User: Which surface does this 94-residue minibinder cover on its target, a YbaK/aminoacyl-tRNA synthetase-associated domain-containing protein from Bifidobacterium?

Target: MAMMAGMDASNDHSHTDYAAFFEGLDVPCRTVEHTPLFTVQDGIDHGVAELMGVAPEHLVKNLLLRNTHGDLYLVVAFGDTRLDLKGLARALGSTRLSFAPAETMRETLGADPGCASMLGLLHNPHAQSIHLVIDEAVAGVQGDIGFAAGGNTRTVLFPAVALPTVAKALCPRNGPRVLALPAIR

Starting binder: MFVEEFLDVFEEMYDKRYGKGAFKQYLIFKRSRFPPGSVYAYIEQKKYLSDILTYLASGIFDDEELKEEFDLDDEELELLKEAFEEFKRRMRRR

In silico complex, binder last:
């Protein structure tokens, strides 16, 4: 209770016990505190990939997208992926995709721009209208992958082999869908 | 919060480049129906800058795509990218 008494700005999830979530799944995790990251390139430029023990090419980003019907898609990709939104819409059988407004991101994931994370789904278990989409290349990483946890200064890392288990627990109705993400060259 | 901070940084930098109060007479959202400087124009500009911030942070758009999506010229995009870097610097110094 002490950590929540003075911090009740709605959508402030910086004090969520992510360790308890992973312990409940029997998935080992670790947490790294770091300087604010707004892009994956920030993680490279400020030595955060090295701090986390993750190869720079295995840093991931999370993108919250919306179609013309208001359906939400949370897409997990490597940071260097130039996602083809039109190709993705076709692969998903969806209408045209665009980025969800910042207000929607705050309401659904507790996140500001640049801070979206799959772990944000932990805070909205009953409104699982978000379709979780994971690049199969990310699911195939040998080693740890990291996701922002309660903001852009903290990352929780866990073995990528556990990603399907973690993703299913976060999004049991609408995820995970694992596919080769279409990319622009 | 990030959007409001980014808006403040962009306005400050715009005024530094073009003169005090210049941003209040400027509409980055070109299709606005509200007078520059009105509270309604400010609300619209905040939303538009929020969208720009989201696109900048995504890493999936190049300069030409950003200019087309938001109807920006080269100077506007340059200043927005500079403001994004300054915003990030300020947030790291907390």
């Amino acid at each position: 209770m002490a950590m929540m008494a003075g911090m009740d700005a709605s959508n402030d999830h910086s004090h969520t016990d992510y360790a308890a979530f992973f312990e409940g799944l029997d998935v080992p995790c670790r947490t790294v505190e770091h300087t604010p990251l707004f892009t994956v390139q920030d993680g490279i430029d400020h030595g955060v990939a090295e701090l986390m023990g993750v190869a720079p090419e295995h840093l991931v980003k999370n993108l919250l997208l919306r179609n013309t019907h208001g359906d939400l898609y949370l897409v997990v990709a490597f940071g260097d992926t130039r996602l083809d939104l039109k190709g993705l819409a076709r692969a998903l059988g969806s209408t045209r995709l665009s980025f969800a407004p910042a207000e929607t991101m705050r309401e659904t994931l507790g996140a500001d721009p640049g801070c979206a994370s799959m772990l944000g789904l932990l805070h909205n278990p009953h409104a699982q209208s978000i379709h979780l989409v994971i690049d199969e290349a990310v699911a195939g990483v040998q080693g740890d992958i990291g996701f922002a946890a309660g903001g852009n200064t903290r990352t929780v890392l866990f073995p990528a082999v556990a990603l399907p288990t973690v993703a299913k627990a976060l999004c049991p109705r609408n995820g995970p869908r694992v596919l080769a993400l279409p990319a622009i060259r | 919060m990030f959007v409001e901070e980014f808006l403040d940084v962009f306005e400050e930098m715009y005024d530094k480049r073009y003169g005090k109060g210049a941003f209040k007479q400027y509409l980055i959202f070109k299709r606005s129906r509200f007078p520059p400087g009105s509270v309604y124009a400010y609300i619209e500009q905040k939303k538009y800058l929020s969208d720009i911030l989201t696109y900048l942070a995504s890493g999936i758009f190049d300069d030409e795509e950003l200019k087309e999506e938001f109807d920006l010229d080269d100077e506007e995009l340059e200043l927005l990218k500079e403001a994004f870097e300054e915003f990030k610097r300020r947030m790291r110094r907390r």

Expert: It covers hydrophobic patches around the target's Phe38, Phe99 and Pro113, bordered by charged Asp42 and Arg82. All structures and binding outcomes here are computed, not measured. Each round edits the template, meaning the best design so far.

User: Would a variant with F29E and I60V outcompete the starting template?

Expert: Yes, it is predicted to. Binder position 29, in helix 2, has no stable target contact either way. In a binder loop, Ile60 lies against the target's Arg82, Leu83, Leu85 and Phe99. The smaller valine keeps Leu83 and Phe99 and gains a backbone hydrogen bond to Arg82, while binder Phe84 picks up target Phe38. The loop may sit better, but neither edit can be credited alone. Both carry forward.

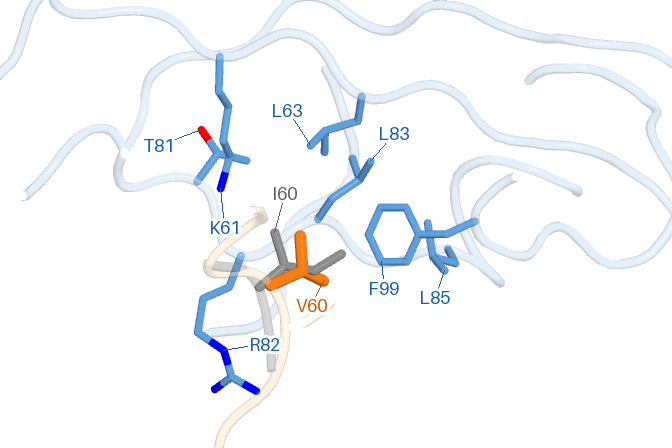
I60V near target Arg82, Leu83, Leu85 and Phe99, with the old side chain gray, the new one orange and the target's residues blue. Throughout, dashed lines are the polar contacts of just the one model drawn; a bond that most other predictions lack is treated as absent in the text.

User: Is the T54I variant a stronger or weaker binder than the template?

Expert: Stronger, by prediction. In binder helix 3, Thr54 meets only target Phe99, whereas isoleucine also reaches Pro101, Ala102, Met105 and Pro113. Binder Asp51 gains contact with target Pro101 and a hydrogen bond to the Ala102 backbone. A larger, nonpolar side chain probably fills this hydrophobic patch better. T54I joins the template.

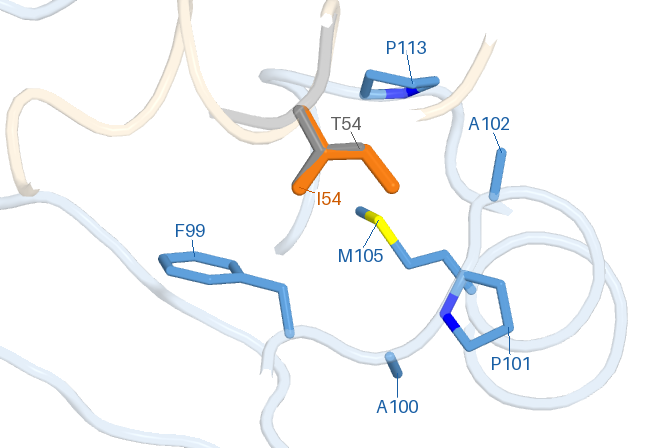
T54I among target Phe99, Pro101, Ala102, Met105 and Pro113.

User: After M1K and F61T, does the binder attach better?

Expert: No, it is expected to attach far less well. Binder residue 1 only grazes target Asp112 in either form. The binder's loop residue Phe61 rests on target Leu85 and Phe99, and threonine holds neither. Losing that aromatic cover is a likely cause, though M1K may contribute.

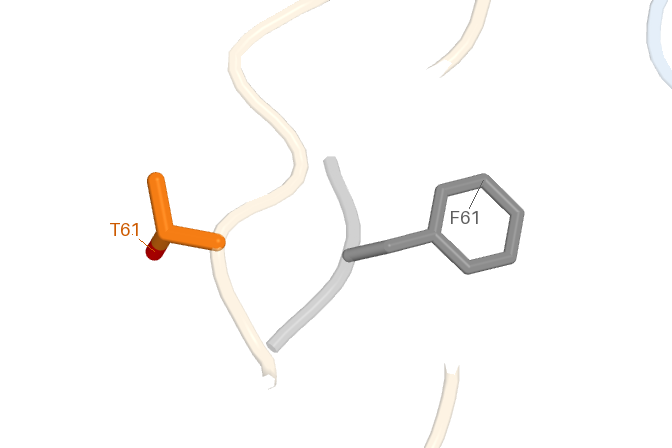
F61T, with the old binder laid onto the new pose.

User: Would E65D outcompete the template?

Expert: Plausibly not; they look evenly matched in the predictions. Either acid in binder helix 4 forms a salt bridge with target Arg82, so the shorter reach seems sufficient. Glu65 stays.

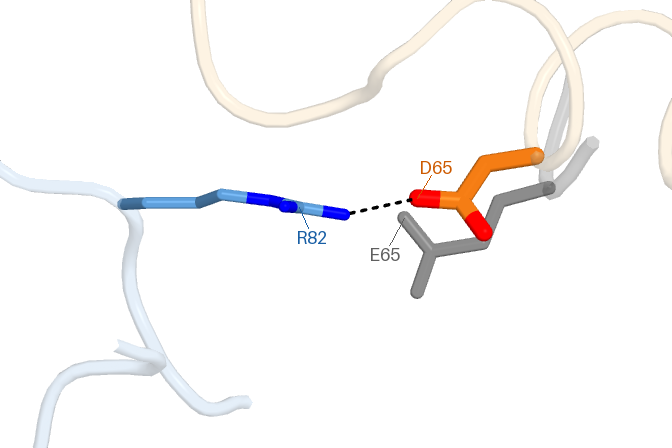
E65D beside target Arg82.

User: Is the binder stronger or weaker with I54A and M91E?

Expert: Far weaker, as modelled. Alanine gives up binder Ile54's broad packing and merely brushes target Phe99 and Pro113. In binder helix 5, Glu91 meets target Phe38 as methionine does, but sets a charge against a nonpolar ring. Either edit could be costly, and neither is kept.

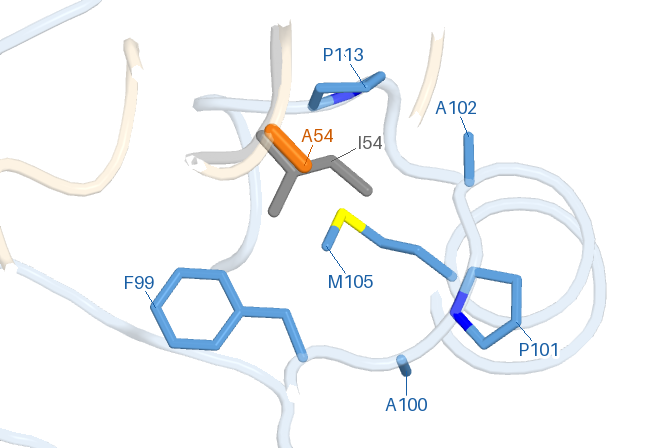
I54A near target Phe99, Pro101, Ala102 and Pro113.

User: Does L53I make the binder attach better?

Expert: No, predicted attachment is about as before. Both isomers in binder helix 3 rest on target Pro113, which apparently accepts either shape, although binder Phe84 loses target Phe38. Leu53 stays.

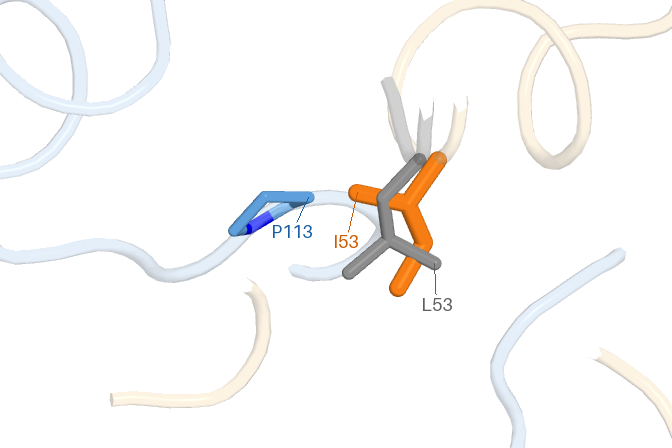
L53I beside target Pro113.

User: Would V3L outcompete the template?

Expert: No, it is predicted to lose. In binder helix 1, leucine keeps valine's contact with target Pro113 and adds Ala102, but neighbouring binder Phe2 loses its backbone hydrogen bond to target Asp112. The extra bulk may shift the start of the helix.

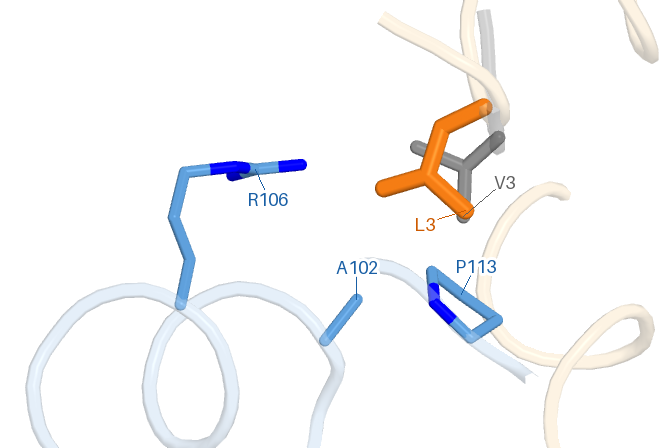
V3L near target Ala102, Arg106 and Pro113.

User: Do K47R and R92L give a stronger or weaker binder?

Expert: Neither; it is computed to be on par. In binder helix 3, Lys47 forms a salt bridge with target Glu103, which arginine hardly reaches. In helix 5, Arg92 pairs with target Asp42, hydrogen-bonds to the Pro36 backbone and lies against Pro36 and His46. Leucine instead rests on target Thr35 and His46, perhaps offsetting the lost polar bonds. The template stands.

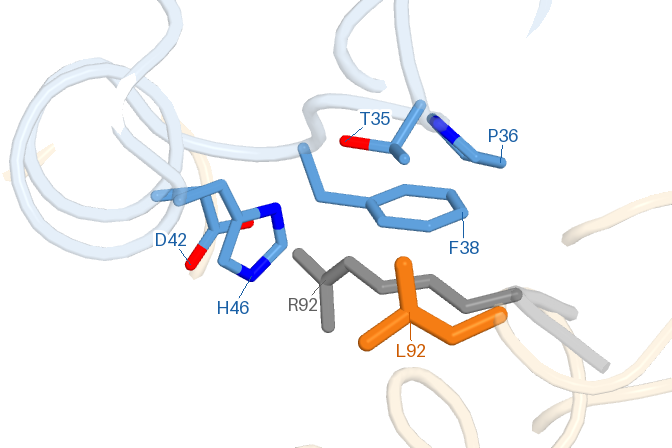
R92L near target Thr35, Pro36, Asp42 and His46.

User: After K88E, does the binder attach better?

Expert: No, far less well in the predictions. Lys88, in binder helix 5, lies against target Phe38 and forms a salt bridge with Asp42. Glutamate would probably repel that acid, but the variant cannot be placed reliably, so its contacts are unknown.

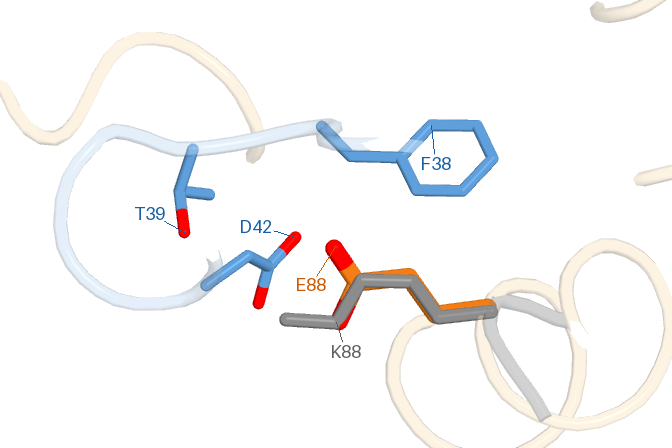
K88E laid onto the earlier design's pose, near target Phe38, Thr39 and Asp42.

User: Would A57M outcompete the template?

Expert: Plausibly not; the predicted contest is even. Ala57, in binder helix 3, skims target Phe38, Thr39 and Gly114. Methionine settles against Phe38 and Pro113, but the binder loses hydrogen bonds to target Asp112 and Ala102 and the salt bridge to Glu103. Gains and losses may cancel, and Ala57 stays.

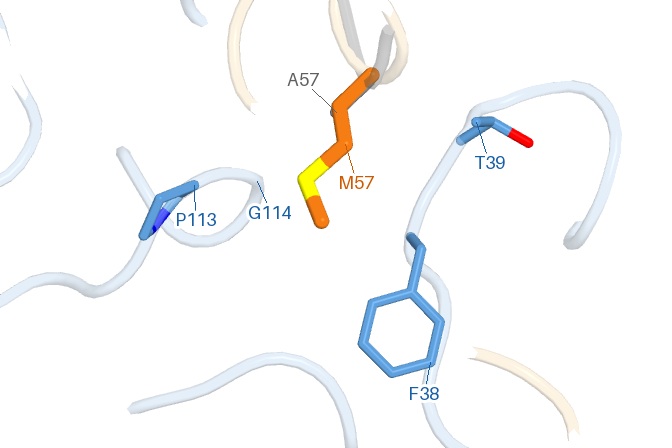
A57M among target Phe38, Thr39, Pro113 and Gly114.

User: Is the F87L variant stronger or weaker?

Expert: Much weaker, by prediction. Phe87, in binder helix 5, presses against target Phe38, while leucine makes no lasting contact. Hydrogen bonds from binder Phe2 and Asp51 also disappear. The ring's reach and shape seem to matter beyond hydrophobicity alone.

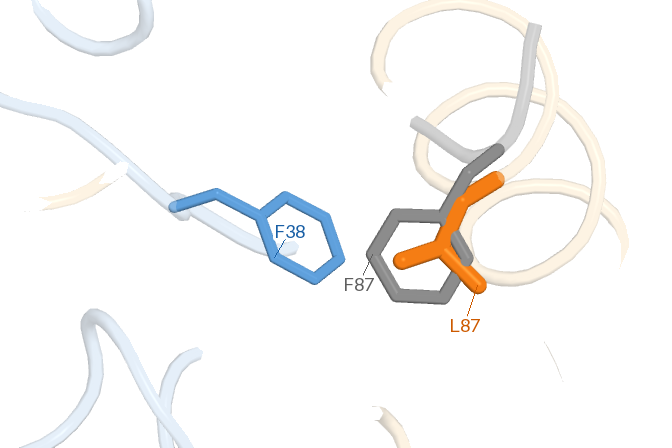
F87L beside target Phe38.

User: With M1H and L53V, does the binder attach better?

Expert: No, modelled attachment is far poorer. Binder His1, like methionine, only grazes the target. Val53 still meets target Pro113, yet binder Phe61 loses target Phe99, binder Phe84 loses target Phe38, and the hydrogen bond to target Asp112 goes. The shorter valine may alter how the binder sits, but the edits' effects cannot be separated.

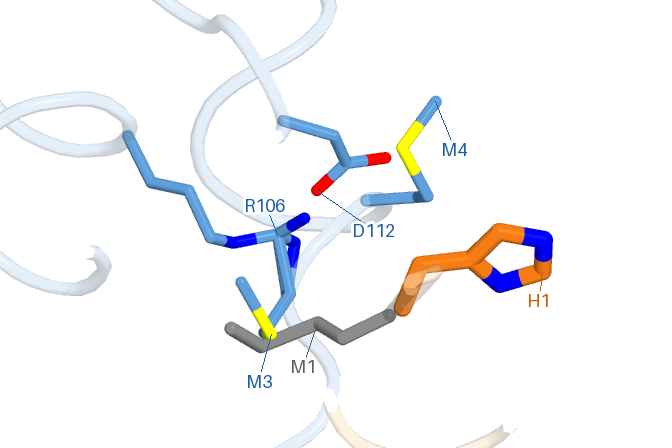
M1H near target Met3, Met4, Arg106 and Asp112.

User: Would L53N with D62N outcompete the template?

Expert: No, it is expected to lose by a wide margin. Polar Asn53 in the binder scarcely meets target Pro113, which leucine covers. Binder loop residue 62 has only marginal contact with target Arg82 before and after. Lost packing is a plausible cause, though removing a negative charge near Arg82 may also count.

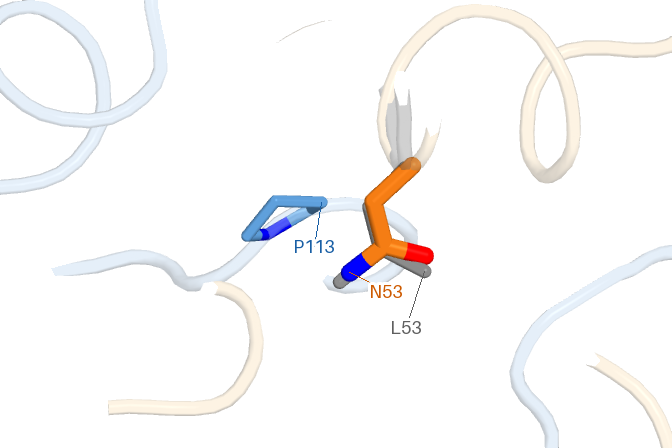
L53N beside target Pro113.

User: Does F84Y make the binder stronger or weaker?

Expert: Far weaker, as computed. Phe84, in binder helix 5, sits against target Phe38 and Thr39. Tyrosine's hydroxyl may lack room or a hydrogen-bond partner there, but the variant has no trustworthy pose to confirm this.

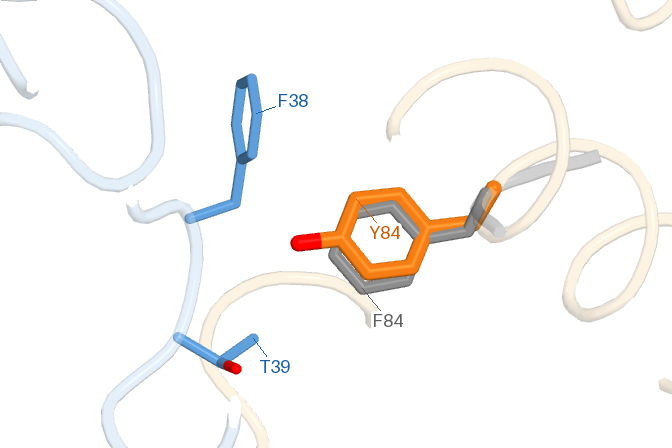
F84Y laid onto the earlier design's pose, near target Phe38 and Thr39.

User: After I28K, does the binder attach better?

Expert: Yes, it is predicted to attach better. Neither side chain at this position in binder helix 2 holds a target contact, so the contacts do not explain the gain. Lysine may simply suit a position exposed to water. I28K joins the template.

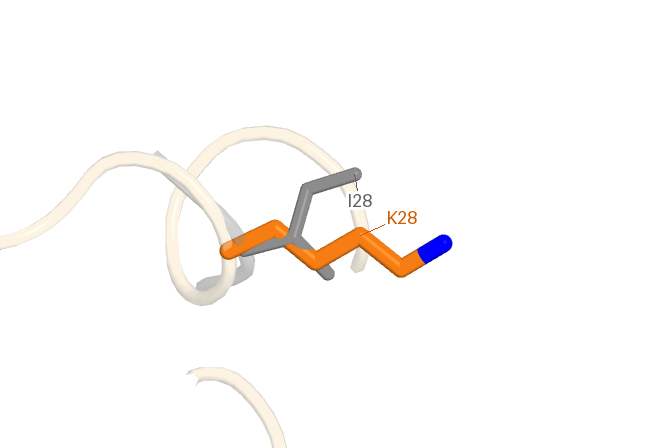
I28K, with no target residue close enough to draw.

User: Would A57L outcompete the template?

Expert: No, the predictions have it losing. Leucine turns binder Ala57's glancing contacts into packing with target Phe38 and Pro113, but the binder loses hydrogen bonds to target Asp112 and Ala102, along with its Asp51 contact to target Pro101. Methionine breaks even despite similar losses, so leucine's branched, less flexible shape may be harder to accommodate.

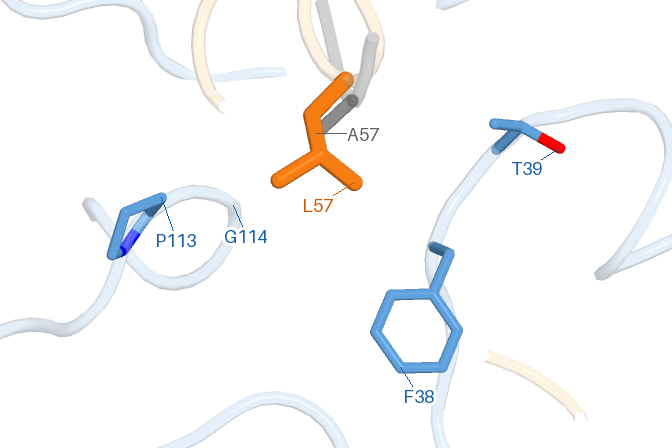
A57L among target Phe38, Thr39, Pro113 and Gly114.

User: Which design is best overall?

Expert: The one carrying I28K, F29E, T54I and I60V. It is predicted to bind far better than the start, with a confidently modelled interface.

Final binder: MFVEEFLDVFEEMYDKRYGKGAFKQYLKEKRSRFPPGSVYAYIEQKKYLSDILIYLASGVFDDEELKEEFDLDDEELELLKEAFEEFKRRMRRR

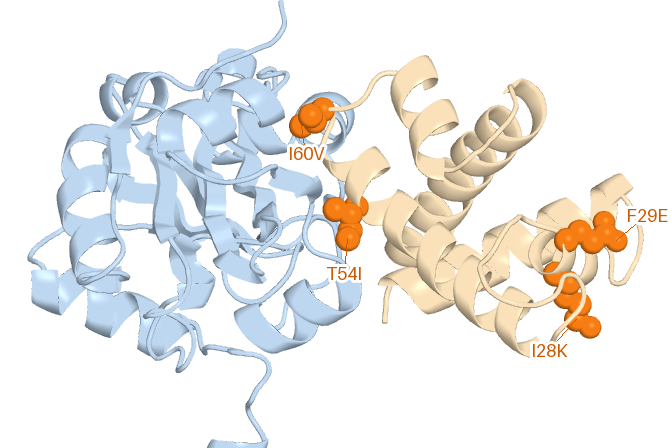
The final complex, with the target pale blue, the binder pale orange and side chains that differ from the start as orange spheres.

User: What does this target want from a binder?

Expert: The predictions favor well-fitted hydrophobic cover. Binder Ile54 spans target Phe99 to Pro113, with binder Tyr55, Val60 and Phe61 on the phenylalanine, and Val3 and leucine or isoleucine at 53 on the proline. Binder Phe2, Phe84, Phe87 and Met91 surround target Phe38. Complementary charges line the edges: binder Lys88 for target Asp42, and either acid at binder position 65 for target Arg82. Away from the interface, lysine is favored at binder position 28.

In the binder, the predictions argue against an acid at 88, tyrosine at 84 and leucine at 3, 57 or 87. Less certainly, because those edits come in pairs, they also disfavor smaller side chains at 53, 54 or 61 and an acid at 91.